# Varying a nanobody against 6-carboxy-5,6,7,8-tetrahydropterin synthase

Target sequence: MITVTVKHHMSAGHRILGLDGPGSKCANLHGHTFGIEWTFRTDSTDVGAIEFAAVKATLRGWIDEHMDHGYLVDIGDVVLRDFLVAQDLKCFMVSGPPTTERIAATIAHATGRLVAANLIRVTVTEGPHNAATWEAEQ

Starting nanobody: EVQLVESGGGLVQAGGSLRLSCAASGFTVSEDLMGWYRQAPGKQRVVVASIDPAGYTGYPDSVKGRFTISRDNAKNTVYLQMNSLKPEDTAVYYCAKFGYTISEPDHWGQGTQVTVSS

Computed backbone of the complex, before any changes:
Amino acid sequence: MITVTVKHHMSAGHRILGLDGPGSKCANLHGHTFGIEWTFRTDSTDVGAIEFAAVKATLRGWIDEHMDHGYLVDIGDVVLRDFLVAQDLKCFMVSGPPTTERIAATIAHATGRLVAANLIRVTVTEGPHNAATWEAEQ
Amino acid sequence: EVQLVESGGGLVQAGGSLRLSCAASGFTVSEDLMGWYRQAPGKQRVVVASIDPAGYTGYPDSVKGRFTISRDNAKNTVYLQMNSLKPEDTAVYYCAKFGYTISEPDHWGQGTQVTVSS
């Protein structure tokens, strides 16, 4: 099995409501540089540099257009959602708390609609110590 | 030709229940973020339920515990079960489909009226 890795990053804001204890500070609107790593499975002989370059351009372009320098917003966070929309601020809505693991799953789902390549993993990092990985079912 | 057709609205007494249906065509409901919105007279359209392709659901606090979004993939239909209805739930209810830019829905149904009397 041969794998190919695409990397990118984004600067995005988010908040996570409803946590108690040490996690409650994530309810403040705050930002991170999120690292993003896609892993694709390829047949051993057939990944061309042009095909890989096109996949990379498509995925990075999508992140840059829709998420980078914006807010990742729980659609049920009505207060934040209504404010961002009313101010015409860039946001990307998800249907649940925008945790690192939900962000990874959201990116994986979008990737499946954008490129035909065989995606097996998406890893999202949030600072030096936090990461979440989505893996395709085998 | 995406189409969304709501049904199931009507008049109900406070404390009652209704189930709304959204029959979809031109796309597959399990592949997109779907939502229910409502608009009371003179107010902006606001979200009351969402469901993503993975099946995660979200609700604002005003309806959490009373409303449930679901889907039937075989029928390509999204539902909103509304229990313990209150007069402030009176609104036109819309089914909505999101595109890739999901800051706003890209397609809406025509809406179905829900009226909750005291």
């Amino acid at each position: 099995m041969i794998t190919v890795t695409v990397k990118h990053h984004m600067s995005a804001g988010h908040r996570i409501l409803g946590l108690d204890g040490p996690g409650s500070k994530c309810a403040n609107l705050h930002g991170h540089t999120f690292g993003i790593e896609w892993t694709f499975r390829t047949d051993s002989t057939d990944v061309g540099a042009i095909e890989f370059a096109a996949v990379k351009a498509t995925l990075r372009g999508w992140i840059d257009e829709h998420m980078d320098h914006g807010y990742l917003v729980d659609i049920g966070d009505v207060v934040l959602r209504d404010f961002l929309v009313a101010q015409d601020l860039k946001c990307f809505m998800v249907s649940g708390p925008p945790t690192t693991e939900r962000i990874a799953a959201t990116i994986a789902h979008a990737t499946g609609r954008l490129v035909a390549a065989n995606l097996i993993r998406v890893t999202v990092t949030e600072g030096p110590h936090n990461a979440a990985t989505w893996e395709a079912e085998q | 030709e995406v189409q969304l057709v709501e049904s199931g609205g009507g008049l109900v007494q406070a404390g009652g229940s209704l189930r709304l249906s959204c029959a979809a065509s031109g796309f597959t409901v399990s592949e997109d973020l779907m939502g229910w919105y409502r608009q009371a007279p003179g107010k902006q359209r606001v979200v009351v339920a969402s469901i993503d392709p993975a099946g995660y659901t979200g609700y604002p606090d005003s309806v959490k515990g009373r409303f449930t979004i679901s889907r039937d993939n075989a029928k390509n239909t999204v539902y909103l079960q509304m229990n313990s209805l209150k007069p402030e739930d009176t609104a036109v209810y819309y089914c909505a489909k999101f595109g890739y830019t999901i800051s706003e829905p890209d397609h809406w149904g025509q809406g179905t009226q829900v009226t909750v009397s005291s």

The site on the target, 6-carboxy-5,6,7,8-tetrahydropterin synthase, includes a strand from C91 to V94 and loops bearing I75, G76, L89 and S95. Helices contribute R81, D82 and V85, along with R102, A105, T106, H109 and R113. Numbering is sequential along each chain and follows no antibody scheme.

Every structure and binding outcome here comes from computation rather than experiment. Each step mutates the running best, initially the starting nanobody, which has no reliably modelled pose on the target.

## Step 1: S103T

S103T, in CDR3, leaves predicted binding about the same. Threonine keeps the hydroxyl and adds a methyl group, but neither version can be placed on the target with confidence. The starting design remains the running best.

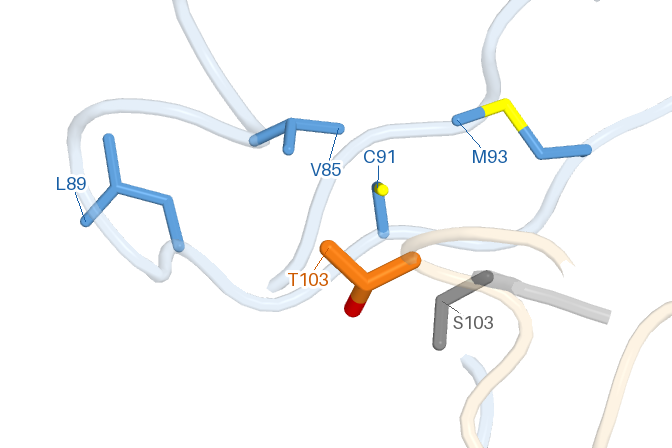
S103T with target V85, L89, C91 and M93; close-ups show the old side chain in gray, the new one in orange and target residues in blue. In every panel, a dashed line is a polar contact in that particular model; the description keeps to bonds found in a majority of the models.

## Step 2: S50R/Y100K/S103W

S50R/Y100K/S103W is a poorer predicted binder and is dropped. It adds positive charge to CDR2 and CDR3, plus a bulky indole to CDR3. With no dependable pose before or after, contacts cannot explain the decline.

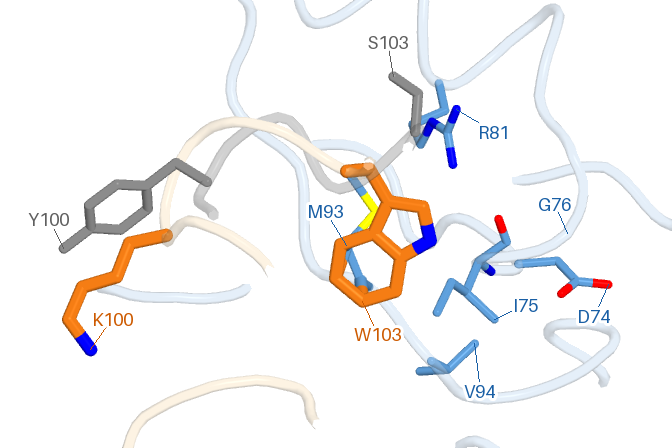
S103W and Y100K with target D74, I75, G76, R81, M93 and V94, the old binder overlaid on the new pose.

## Step 3: L33F

L33F, in CDR1, performs about as well as the start in silico. Exchanging a branched hydrophobic side chain for an aromatic one leaves the pose uncertain, and leucine stays.

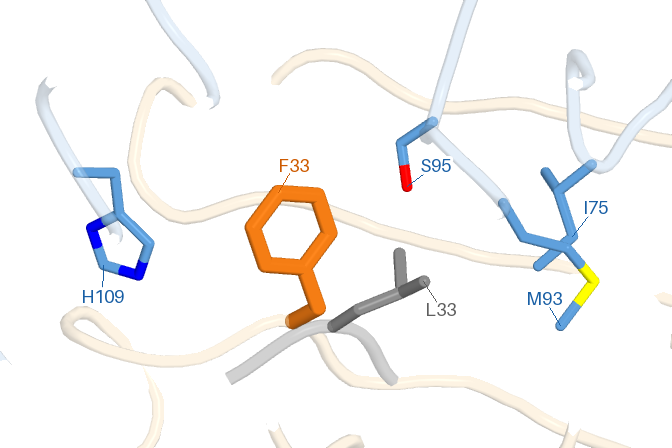
L33F with target I75, M93, S95 and H109.

## Step 4: P53Y

P53Y, in CDR2, is predicted to improve binding. The nanobody now has a credible pose, in which Y53 rests against target T106 and H109 while its backbone hydrogen-bonds to that histidine.

The ring may supply useful surface against the helix, and removing proline may also let the loop adjust. Either benefit could depend on the surrounding sequence. P53Y is carried forward in the new running best.

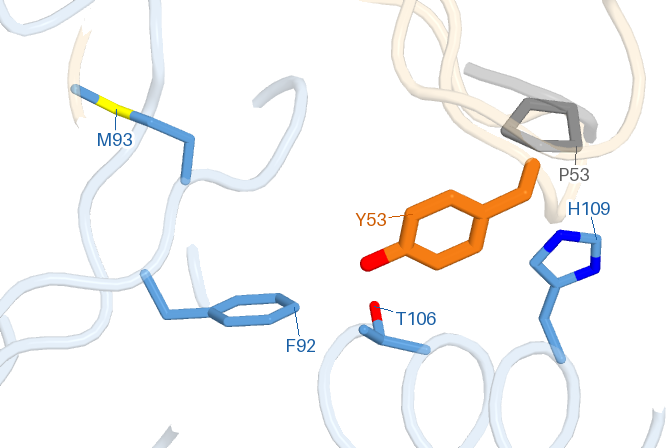
P53Y with target F92, M93, T106 and H109.

## Step 5: Y100R

With Y100R in CDR3, predicted binding is essentially unchanged. The tyrosine lies against target W62 and R113 and hydrogen-bonds to the latter. Arginine instead meets target H66, while binder L33 gains contact with target V94. These gains and losses may roughly cancel, and the mutation is not adopted here.

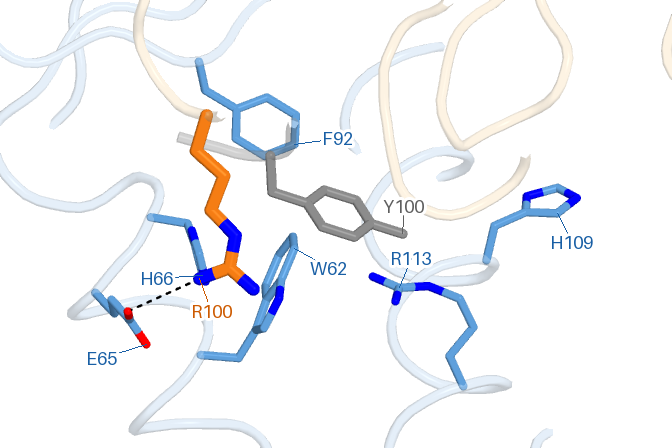
Y100R with target W62, E65, H66, F92, H109 and R113.

## Step 6: D32Q/I51T/D52Q

D32Q/I51T/D52Q is a far poorer predicted binder, and its pose becomes uncertain. In the running best, CDR1 residue D32 only grazes target R113, and CDR2 residue I51 only grazes target S95. Binder D52 does more: it touches target S95, hydrogen-bonds to it through the binder backbone and forms a salt bridge with target R102.

Neutral glutamine cannot keep that bridge, making D52Q a plausible cause, although the other mutations could disturb the loops. The variant is discarded.

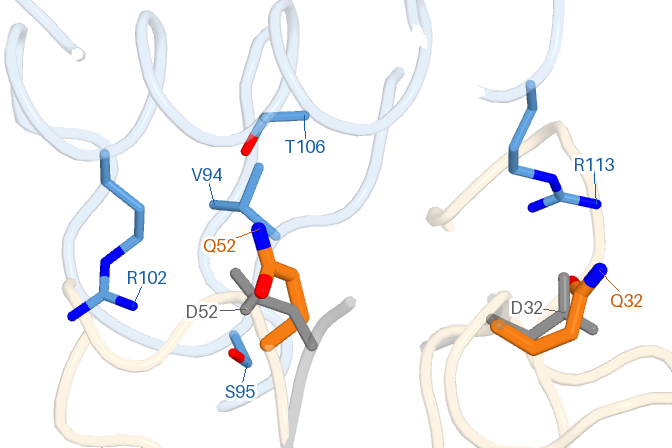
D52Q and D32Q with target V94, S95, R102, T106 and R113, the variant overlaid on the earlier design's pose.

## Step 7: Y56Q/Y100R

Y56Q/Y100R underperforms in silico, so the running best stands. In CDR2, Y56 leans on target R102 and A105. Glutamine keeps the R102 contact and makes a backbone hydrogen bond to target S95, but no longer reaches A105. Binder R100 sits near target R113, bringing like charges together.

Elsewhere, binder A54 meets target H109, and binder G58 gains a backbone hydrogen bond to target S95 as binder D52 loses one. Since Y100R alone is neutral, adding Y56Q appears costly in this background, perhaps through lost ring contact and a less favorable placement of the arginine.

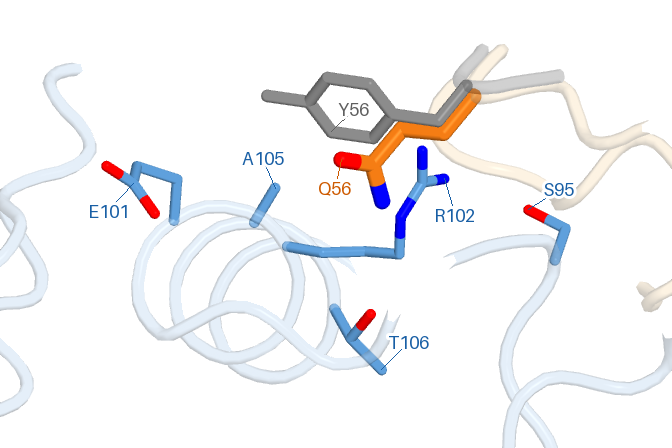
Y56Q with target S95, E101, R102, A105 and T106.

## Step 8: D32Q/Y53M/Y56L

D32Q/Y53M/Y56L is predicted to impair binding severely, and no reliable pose remains. Binder D32 has little contact to lose, but Y53 covers target T106 and H109, and binder Y56 covers target R102 and A105. Methionine and leucine may fit this helical surface less well than the flat rings, though the individual effects cannot be separated. None of the mutations is kept.

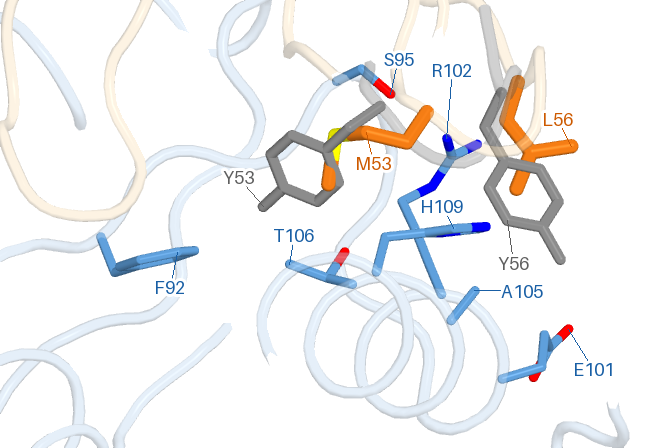
Y53M and Y56L with target F92, S95, E101, R102, A105, T106 and H109.

## Step 9: T57I

T57I, in CDR2, makes little difference to predicted binding. Threonine brushes target S95 and R102, whereas isoleucine finds no lasting partner. The pose shifts, bringing binder S103 against target F92 and separating binder E31, L33 and S50 from target R113, M93 and I75, respectively. The rearrangement offers no net advantage, so threonine stays.

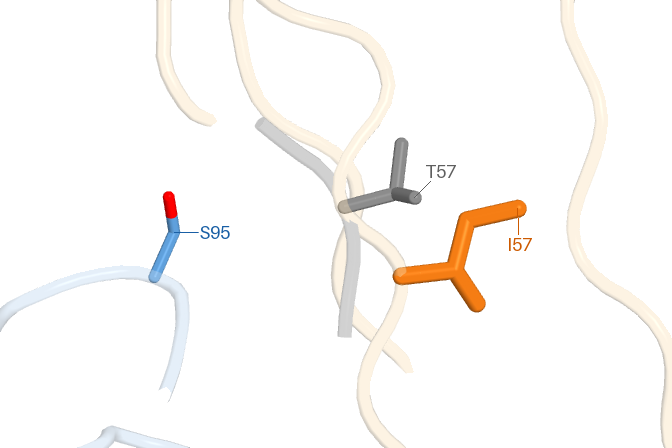
T57I with target S95.

## Step 10: E31K/Y100F

E31K/Y100F yields a poorer predicted binder. In CDR1, E31 touches target R113 and makes a backbone hydrogen bond to it, while the backbone of K31 bonds to target H109 instead. Binder F100 contacts target W62, A110, R113 and L114 but lacks tyrosine's hydrogen bond to R113.

Binder Y53 trades its backbone bond to target H109 for bonds to the backbones of target A105 and T106. Binder L33 loses target M93, and binder D52 loses its backbone bond to target S95. Reversing a charge near an arginine and removing a hydroxyl could both outweigh the broader hydrophobic contact. The pair is set aside.

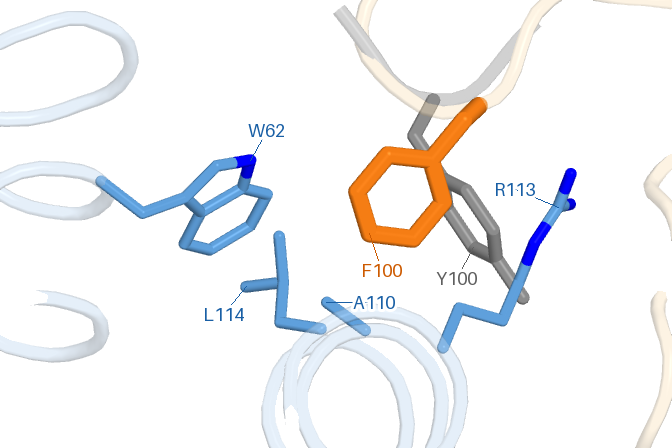
Y100F with target W62, A110, R113 and L114, the old binder overlaid on the new pose.

## Step 11: S30L/D52H/E104W

S30L/D52H/E104W underperforms by a wide margin in silico and cannot be placed reliably. Beforehand, the backbone of CDR1 residue S30 hydrogen-bonds to target H109, and CDR3 residue E104 scarcely reaches target V85. Binder D52 engages target S95 and R102.

As in step 6, losing the small, acidic aspartate is a reasonable suspect, but the added bulk in the other loops could also matter. The running best is unchanged.

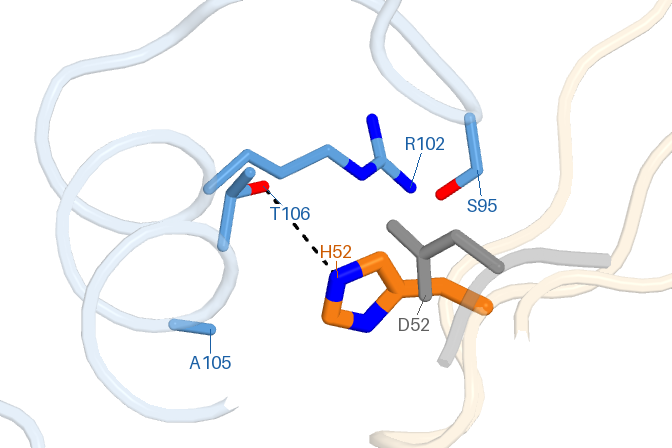
D52H with target S95, R102, A105 and T106.

## Step 12: Y56Q/Y100R/P105Y

Y56Q/Y100R/P105Y is a better predicted binder and becomes the running best. Binder Q56 gives up tyrosine's contact with target A105 but stays against target R102, hydrogen-bonding to its backbone and to target T106. Binder position 100 leaves target W62 and R113 for the strand, where arginine lies against F92 and pairs backbone to backbone with M93.

Binder A54 moves from target A105 to H109, the backbone of binder T57 bonds to target R102, and binder I102 meets target V85. Binder E31 loses its backbone bond to target R113, and binder S50 its contact with target I75.

Only P105Y distinguishes this variant from step 7, so it accounts for the reversal in this background. Yet neither proline nor tyrosine at this CDR3 position makes a steady target contact. The effect is probably indirect, with the loop reshaped so that R100 can reach the strand.

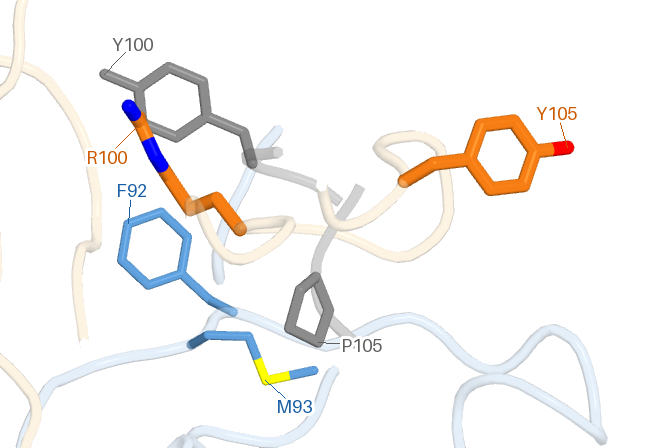
Y100R and P105Y with target F92 and M93, the old binder overlaid on the new pose.

## Step 13: A54Q/T57E

A54Q/T57E, in CDR2, is predicted to impair binding greatly and leaves the pose unresolved. In the running best, A54 sits against target H109, and the backbone of binder T57 bonds to target R102. Longer side chains may crowd this close approach, even though glutamate might seem a natural partner for arginine. Neither mutation is tested alone, and both are dropped.

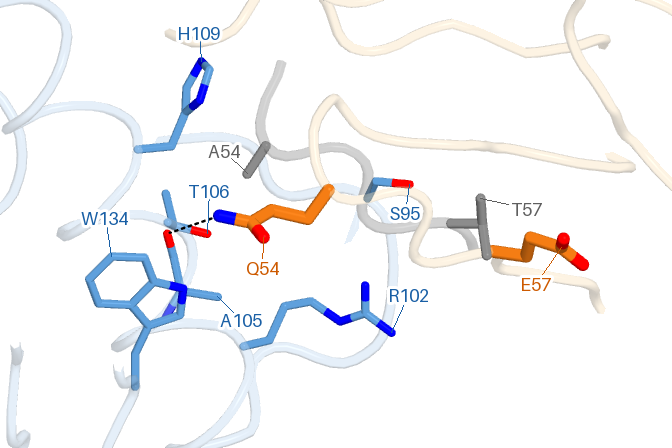
A54Q and T57E with target S95, R102, A105, T106, H109 and W134.

## Step 14: Y53P/I102S

Y53P/I102S far outperforms the running best in silico and replaces it. Before the change, binder Y53 touches target F92 and H109 and hydrogen-bonds with target M93 and H109. The restored proline simply rests on H109, and binder D52 loses its hydrogen bonds with target S95.

In CDR3, I102 contacts target V85, D88 and L89. Serine keeps the V85 contact and hydrogen-bonds to the backbone of L89. A small hydroxyl may suit this partly polar spot, while proline may steady CDR2 now that CDR3 holds the strand. The contacts alone do not explain so large a gain, and neither mutation can take sole credit.

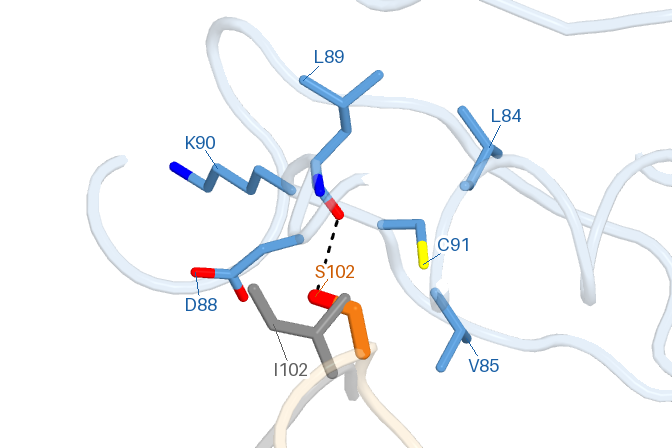
I102S with target L84, V85, D88, L89, K90 and C91.

## Step 15: D52S/P53T

D52S/P53T is a much poorer predicted binder and is not kept. Binder D52 and P53 lie against target S95 and H109, respectively, whereas the variant has no trustworthy pose. Removing both the charge and the rigid ring may unsettle CDR2, though their separate roles are unknown.

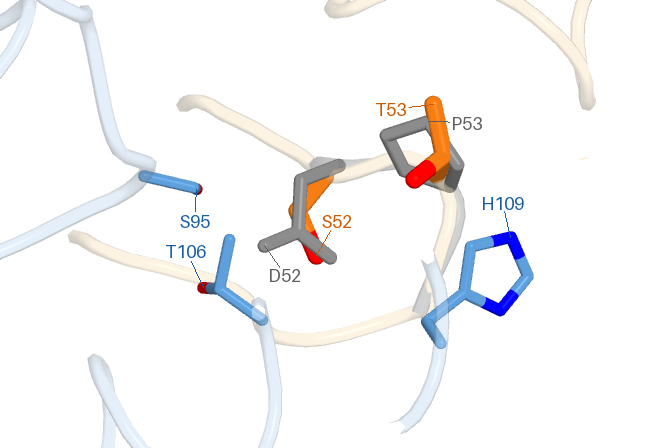
P53T and D52S with target S95, T106 and H109, the variant overlaid on the earlier design's pose.

## The resulting design

The overall best comes from step 14 and differs from the start by Y56Q/Y100R/I102S/P105Y, with position 53 back at proline. It is a far better predicted binder than the starting nanobody, and its interface is modelled with confidence.

Final sequence: EVQLVESGGGLVQAGGSLRLSCAASGFTVSEDLMGWYRQAPGKQRVVVASIDPAGQTGYPDSVKGRFTISRDNAKNTVYLQMNSLKPEDTAVYYCAKFGRTSSEYDHWGQGTQVTVSS

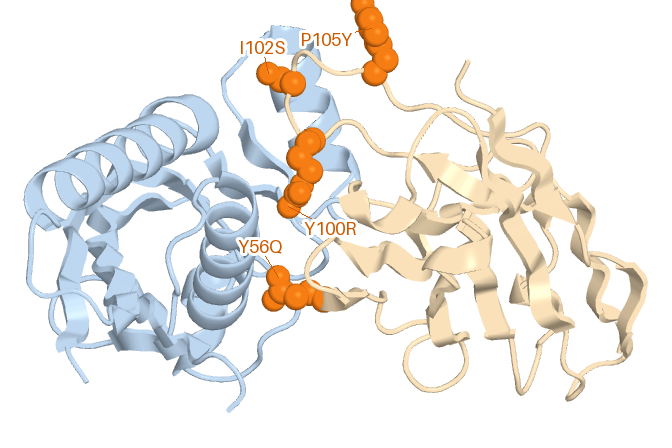
The whole final complex, with the target in pale blue, the binder in pale orange and side chains that differ from the start as orange spheres.

## What this target wants from a binder

The predictions favor a CDR3 that hydrogen-bonds to the target backbone. Binder R100 lies on target F92 and bonds to M93, while the small, polar binder S102 bonds to target L89. Tyrosine at binder position 105 appears to support this arrangement indirectly.

In CDR2, they favor compact residues and well-placed polar groups. Binder S50, D52 and G58 gather around target S95, and binder P53 and A54 meet target H109. The glutamine at binder position 56 bonds to target R102 and T106, with the backbone of binder T57 also engaging R102.

Hydrophobic contacts and complementary charges complete the modelled interface. Binder L33 and F98 cover target I75, and binder framework residue V47 touches target G76. Binder E31, R45 and D106 form salt bridges with target R113, D82 and R81, respectively, although R45 also lies near the like-charged R81. Of these binder positions, only 31 and 33 are varied.

The predictions argue against replacing binder D52, enlarging binder positions 54 and 57 together, or putting positive charge near target R113, though each warning rests on combined mutations. They also favor judging a side chain with its neighbors: Y53 helps the starting sequence but is dispensable later, and Q56/R100 is predicted to improve binding only when Y105 accompanies it.